Student: The target is an antibiotic biosynthesis monooxygenase from Bacillales: MHIIHAHIHVKEEKRDAFLEEVKPLITGSQAEEGNITYRLYEDTEAPNQFVMLEEWVDQKAIDIHNETEHFKNFGKKAKDYFKQAPEVKVFAVTEQ

The starting design is a 92-residue minibinder: SAEERERRLEDFLDILLFMLMQLLSIVRTGSMSPERAQETVDKHRAEFDEVLRNNPVDTESSQAKVAEIRAAFAALEVQIKREAAALAAANQ

Here is the predicted structure of the unmutated complex.
Amino acid sequence: MHIIHAHIHVKEEKRDAFLEEVKPLITGSQAEEGNITYRLYEDTEAPNQFVMLEEWVDQKAIDIHNETEHFKNFGKKAKDYFKQAPEVKVFAVTEQ
Amino acid sequence: SAEERERRLEDFLDILLFMLMQLLSIVRTGSMSPERAQETVDKHRAEFDEVLRNNPVDTESSQAKVAEIRAAFAALEVQIKREAAALAAANQ
């Protein structure tokens, strides 16, 4: 299983547009066979700082996700919404 | 149409840059082996080169995006070499 934390910093003036545009990304990603979790959280102490918490069955599922239309459609607009490049951490989890 | 082809080029460049910046973050956090990172960079570079061979880069906007992508590739190569060297030193 792979866990991804994508830290997202959104421009204040783009908050509402971002939250609307991220909905198809979330819905589409949750519908993928290899997806376990795909949820957006916001820092309660820092408005417009989000994390996308993602859990995928394996790397192949992530590779498939990166080729989807919902990922690509969000990606081509991301520079318009983001204050800075996302900070992404990936954890390969071995079942104990 | 020429306008449609330019829009598709711009979309490809935007998506590629988005993916490279995520990859750079993953490499910087040590979340991916240098070998896997290099394979991923090589795949993206081949796709980038193919698109550029088949599509003129005639606008100021697309030229600027190409420059950003080249800088992202350069940053990735530097970071991957740093991670590979750090792993080699740790294994001595």

Where do they meet?

Tutor: The binder's first helix does most of the touching. Its D11, D14, I15 and F18 face a target helix spanning F71 to K79, while M21 through T29 and the loop residue S31 follow the target's A85 to V90, largely a strand. From other helices, binder R36 and E68 form salt bridges with target D63 and K79. All structures and binding changes here are computed, with none confirmed by measurement. Each candidate is compared with the reference, the best design so far.

Student: Does F18M with E68Y improve affinity?

Tutor: No, predicted affinity drops sharply. In the reference, F18 nestles against target F71, F74, G75 and A78. The candidate gives up both that ring and the charge pairing with target K79. It has no reliable pose, and I can't divide the blame.

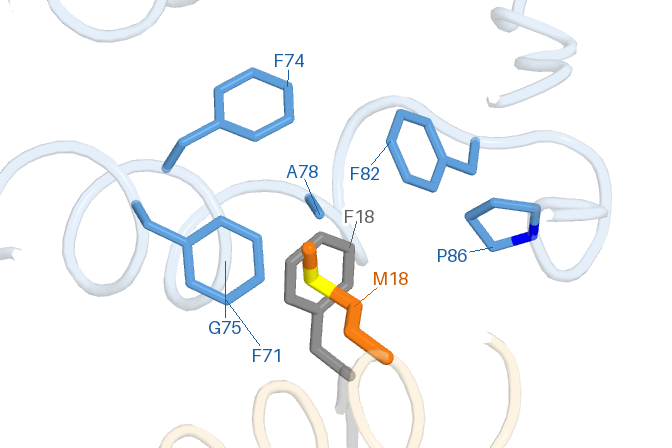
F18M near target F71, F74, G75 and A78, with the old side chain gray, the new one orange and target residues blue. Each close-up shows one of several predicted models, with close polar atoms joined by dashes; some don't hold up in repeat predictions, and the text doesn't count them.

Student: Rate D14E with S25H: helps, hurts, or neutral?

Tutor: It hurts the prediction badly. D14 rests against target K76, and S25 hydrogen-bonds to the backbone of target V88. Histidine may be too bulky so near the strand, but the candidate can't be placed with confidence, and either substitution could be responsible.

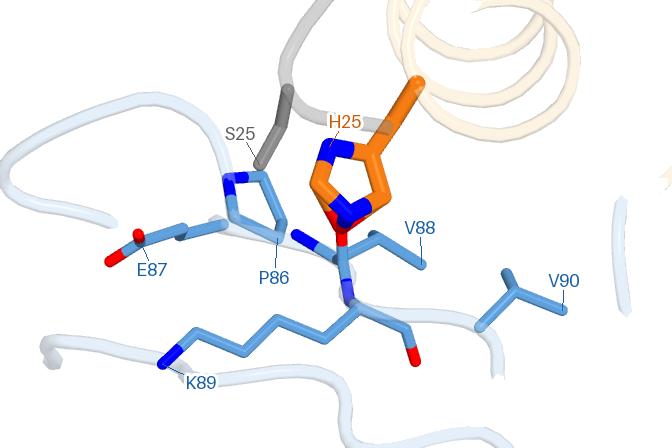
S25H beside target P86 through V90.

Student: Could D11Y cost the binder some grip?

Tutor: Yes, the predicted grip loosens greatly, and the pose becomes uncertain. D11 forms a salt bridge with target K76. Tyrosine has no negative charge to offer that lysine, which likely explains the loss.

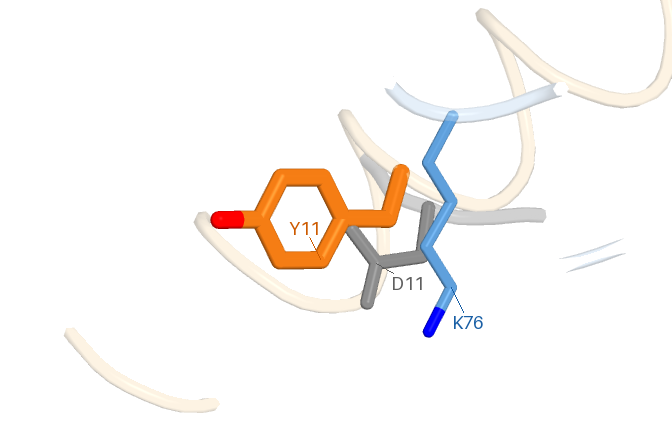
D11Y beside target K76.

Student: Is the version with I15M and R36A a better binder than the reference?

Tutor: No, it's predicted to be poorer. Methionine touches target K72 and K76 just as isoleucine does, while alanine loses the salt bridge to target D63. That is the visible loss, though the changed shape at 15 could also matter.

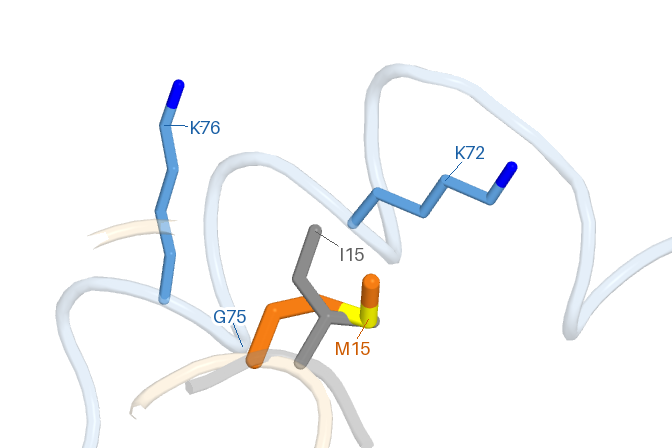
I15M near target K72, G75 and K76.

Student: What's the verdict on F18E?

Tutor: Unfavourable, with far weaker predicted binding and no trustworthy pose. The ring covers a nonpolar patch around target F71 and F74. A carboxylate there would probably shed water without finding a partner.

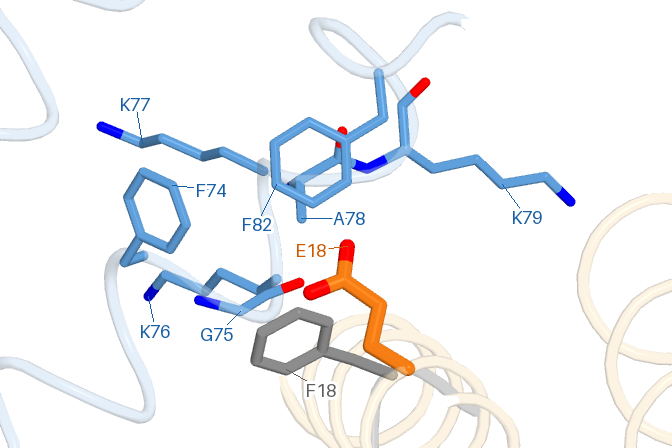
F18E laid onto the earlier design's pose, near target F74, G75, A78 and F82.

Student: How does M19R affect the bound state?

Tutor: The modelled bound state is stabilised. M19 only grazes target N66 and F71. Arginine hydrogen-bonds to the N66 backbone and forms a salt bridge with target E67, so its long reach and positive tip seem well suited here. This candidate becomes the reference.

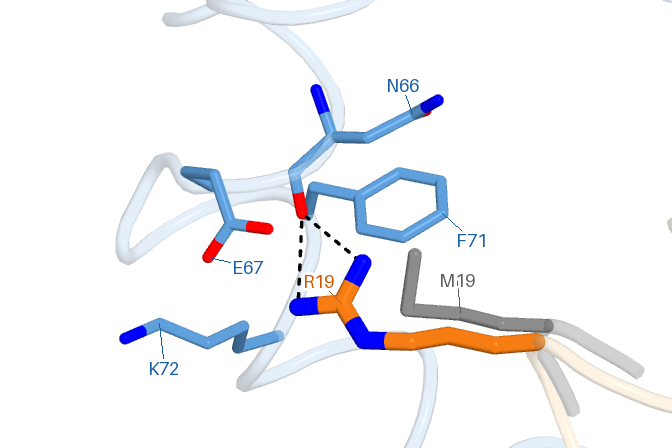
M19R near target N66, E67, F71 and K72.

Student: Does I26F improve affinity?

Tutor: No, computed affinity falls steeply. I26 lies against target V88 and V90, and with phenylalanine no dependable pose emerges. Both side chains are hydrophobic, so I suspect the broad, rigid ring fits poorly.

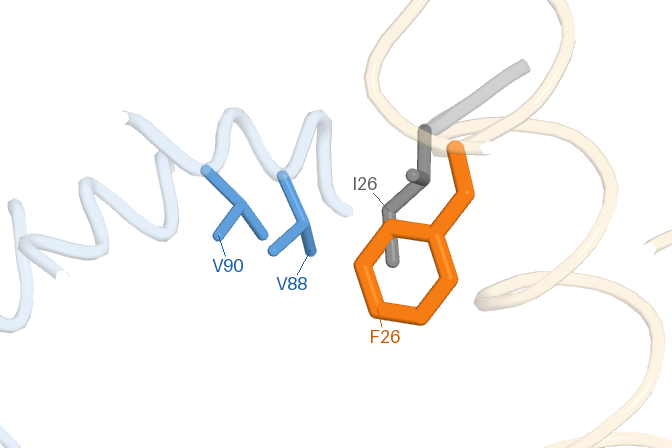
I26F beside target V88 and V90.

Student: Does I15Q help, hurt, or do neither?

Tutor: It hurts predicted binding severely. Glutamine still touches target K72 and K76, and even adds a hydrogen bond to the K72 backbone, so the contacts alone don't explain it. Perhaps isoleucine's branched hydrocarbon better suits the nonpolar stems of those lysines.

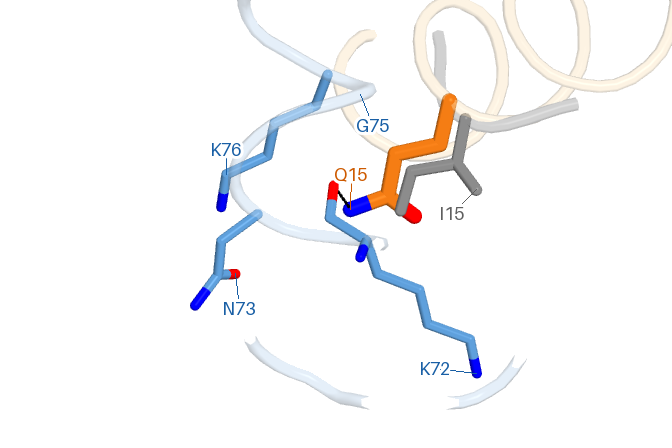
I15Q near target K72, N73, G75 and K76.

Student: Could M21V weaken the grip?

Tutor: No, the expected grip stays about as before. In the reference, methionine just brushes target A85. Valine sits against it more fully, with no clear benefit, so we keep M21.

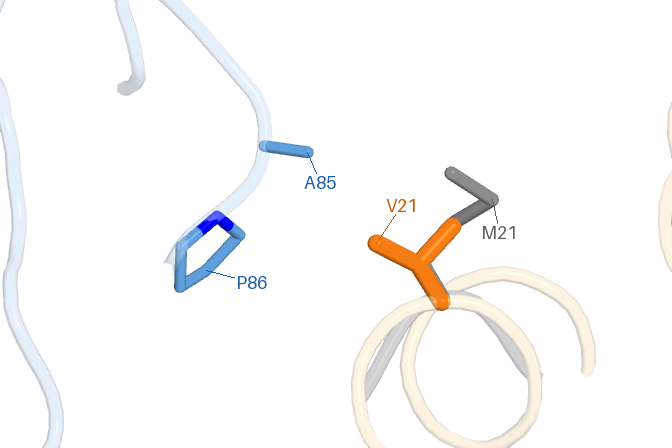
M21V beside target A85 and P86.

Student: Does L17W with I26M make a better binder than the reference?

Tutor: Yes, it's predicted to be the better binder. L17 has no lasting target contact, whereas tryptophan reaches target K79, where a ring can shelter the lysine's stem. Methionine keeps the contacts with target V88 and V90, perhaps bending where phenylalanine cannot. Binder F18 also gains target F82 and binder Q22 meets V88, although the salt bridge from R36 to target D63 lapses. Neither substitution can be credited alone, and both enter the reference.

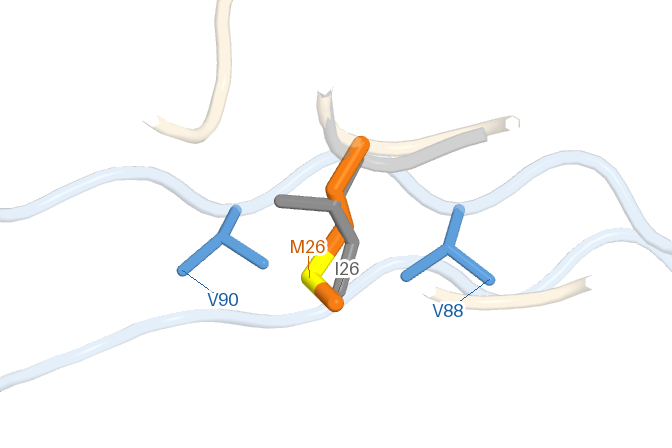
I26M beside target V88 and V90.

Student: And the verdict on F18Q?

Tutor: Strongly unfavourable for predicted binding. Of the ring's partners, target F71, F74, G75, A78 and F82, glutamine retains only G75. Binder R19 also ends up near the like charge of target K72, while R36 regains its salt bridge. Even an uncharged polar residue seems unable to replace the ring.

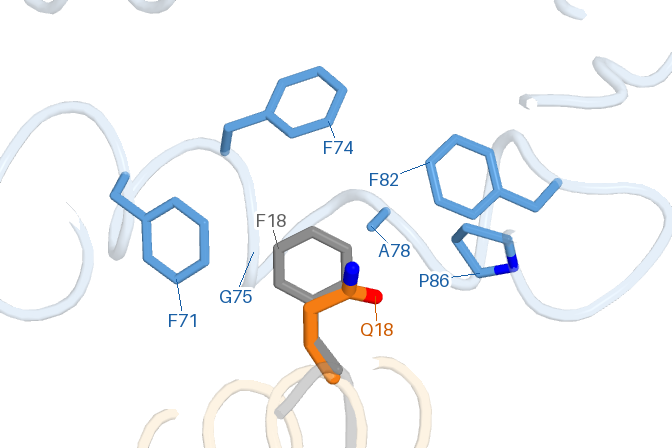
F18Q near target F71, F74, G75, A78 and F82.

Student: What do D11S and E68Q together do to the bound state?

Tutor: They destabilise it greatly in the model. Serine scarcely reaches target K76, and glutamine holds target K79 by a hydrogen bond in place of a salt bridge. Their shares are unknown, but the result fits D11Y: these lysines appear to want acidic partners.

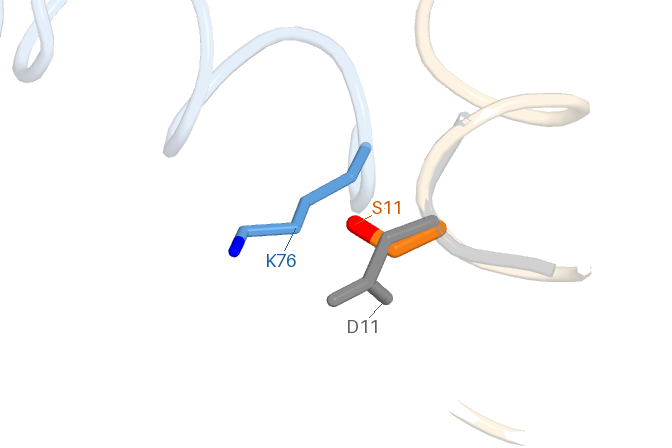
D11S beside target K76.

Student: Does affinity rise with R19V?

Tutor: No, predicted affinity drops. Valine makes only glancing contact with target F71, and the links to target N66 and E67 vanish. That supports the idea that arginine earns its place through them.

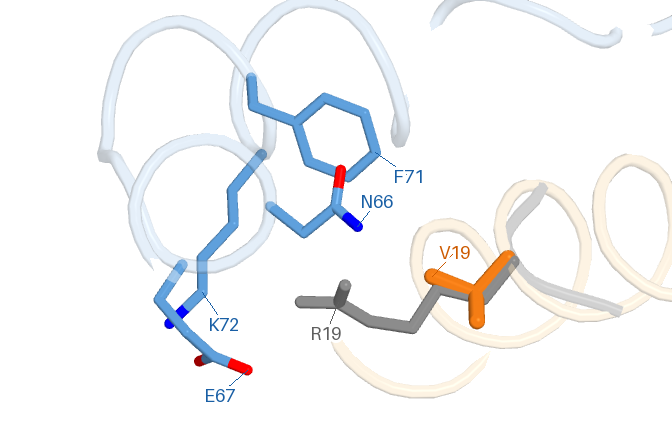
R19V near target N66, E67, F71 and K72.

Student: How would you rate R19N with S31G?

Tutor: It hurts, by a wide predicted margin. Asparagine is polar but short and uncharged, and it also loses target N66 and E67. Glycine gives up serine's contact with target K89 and its hydrogen bond to the V90 backbone. Binder R36 regains target D63, to no avail. The fall exceeds that for R19V, hinting that S31 matters, though it isn't isolated.

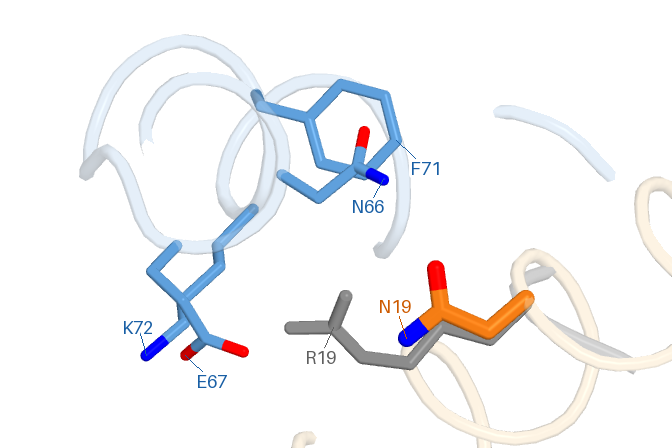
R19N near target N66, E67, F71 and K72.

Student: Could T29E loosen the grip?

Tutor: No, the computed grip is about the same. Glutamate stays against target K89, with no salt bridge to it, and loses threonine's hydrogen bond to the target V88 backbone. Binder R36 regains target D63, which may compensate. The reference keeps T29.

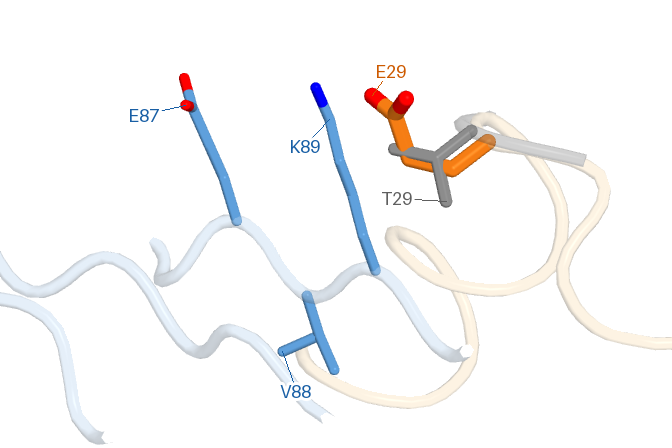
T29E near target E87, V88 and K89.

Student: Is the candidate with S25W and R36K better than the reference?

Tutor: No, it's predicted to be far poorer. Tryptophan touches target P86, E87 and V88, trading serine's hydrogen bond to the V88 backbone for one to that of P86. Binder F18 loses target F82 and binder M26 loses V88, as though the bulk wedges the helix away. But lysine also drops arginine's contact with target Q59, so the cause stays uncertain.

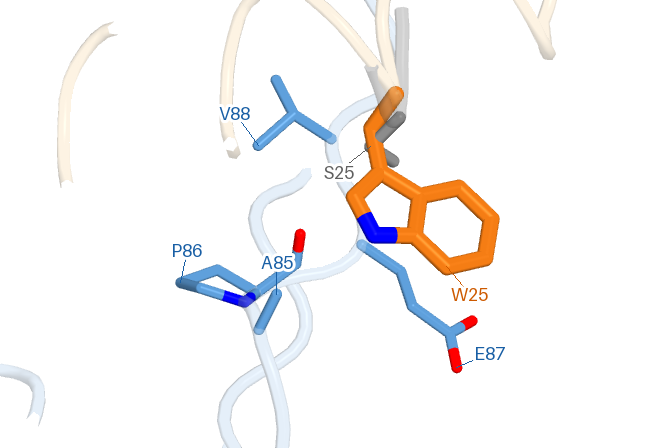
S25W near target A85 through V88.

Student: How would you characterise the effect of T29N on the bound state?

Tutor: It is stabilised, according to the prediction. Like threonine, asparagine hydrogen-bonds to the target V88 backbone and lies against K89. The gains appear elsewhere: binder M21 reaches target P86, and R36 pairs with target D63 again. The helix may settle a little differently, though the contacts at 29 don't show why. This becomes the reference.

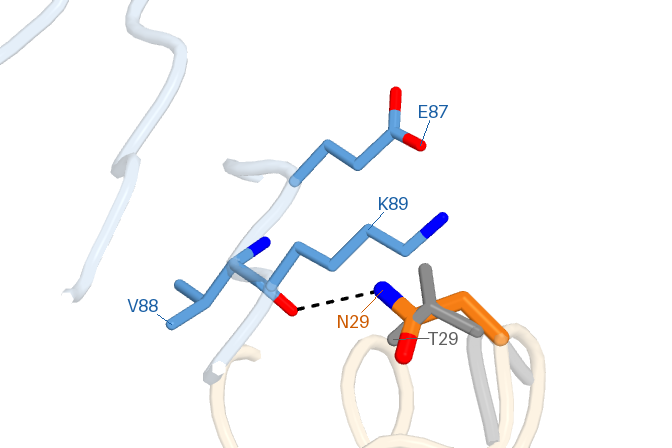
T29N near target E87, V88 and K89.

Student: Which design comes out best overall?

Tutor: That one, carrying L17W, M19R, I26M and T29N. It has a confidently modelled interface and is predicted to bind far better than the start: SAEERERRLEDFLDILWFRLMQLLSMVRNGSMSPERAQETVDKHRAEFDEVLRNNPVDTESSQAKVAEIRAAFAALEVQIKREAAALAAANQ

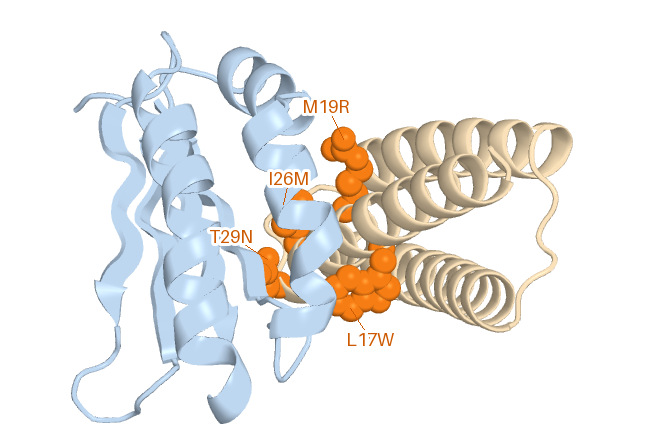
The whole final complex, with the target pale blue, the binder pale orange and side chains that differ from the start as orange spheres.

Student: So what does this target want from a binder?

Tutor: Against the target helix, the predictions favor an aromatic F18 on the patch from F71 to F82, and a branched hydrophobic I15 by the stems of K72 and K76. Around these, they favor complementary charges: binder D11 for target K76, R19 for E67 and probably E68 for K79.

Along the target strand, they favor compact polar residues that hydrogen-bond to its backbone, namely S25, N29 and S31, though the evidence for both serines comes from paired substitutions. Position 26 suits an aliphatic or flexible hydrophobic side chain against target V88 and V90, with M26 and W17 favored as a pair. Position 21 accepts methionine or valine, and the R36 salt bridge comes and goes without tracking the outcome.

They disfavor polar residues at 15 and 18, losing the charge at 11 or 19, phenylalanine at 26 and probably bulk at 25. An added hydrogen bond, as I15Q shows, is no guarantee of better predicted binding.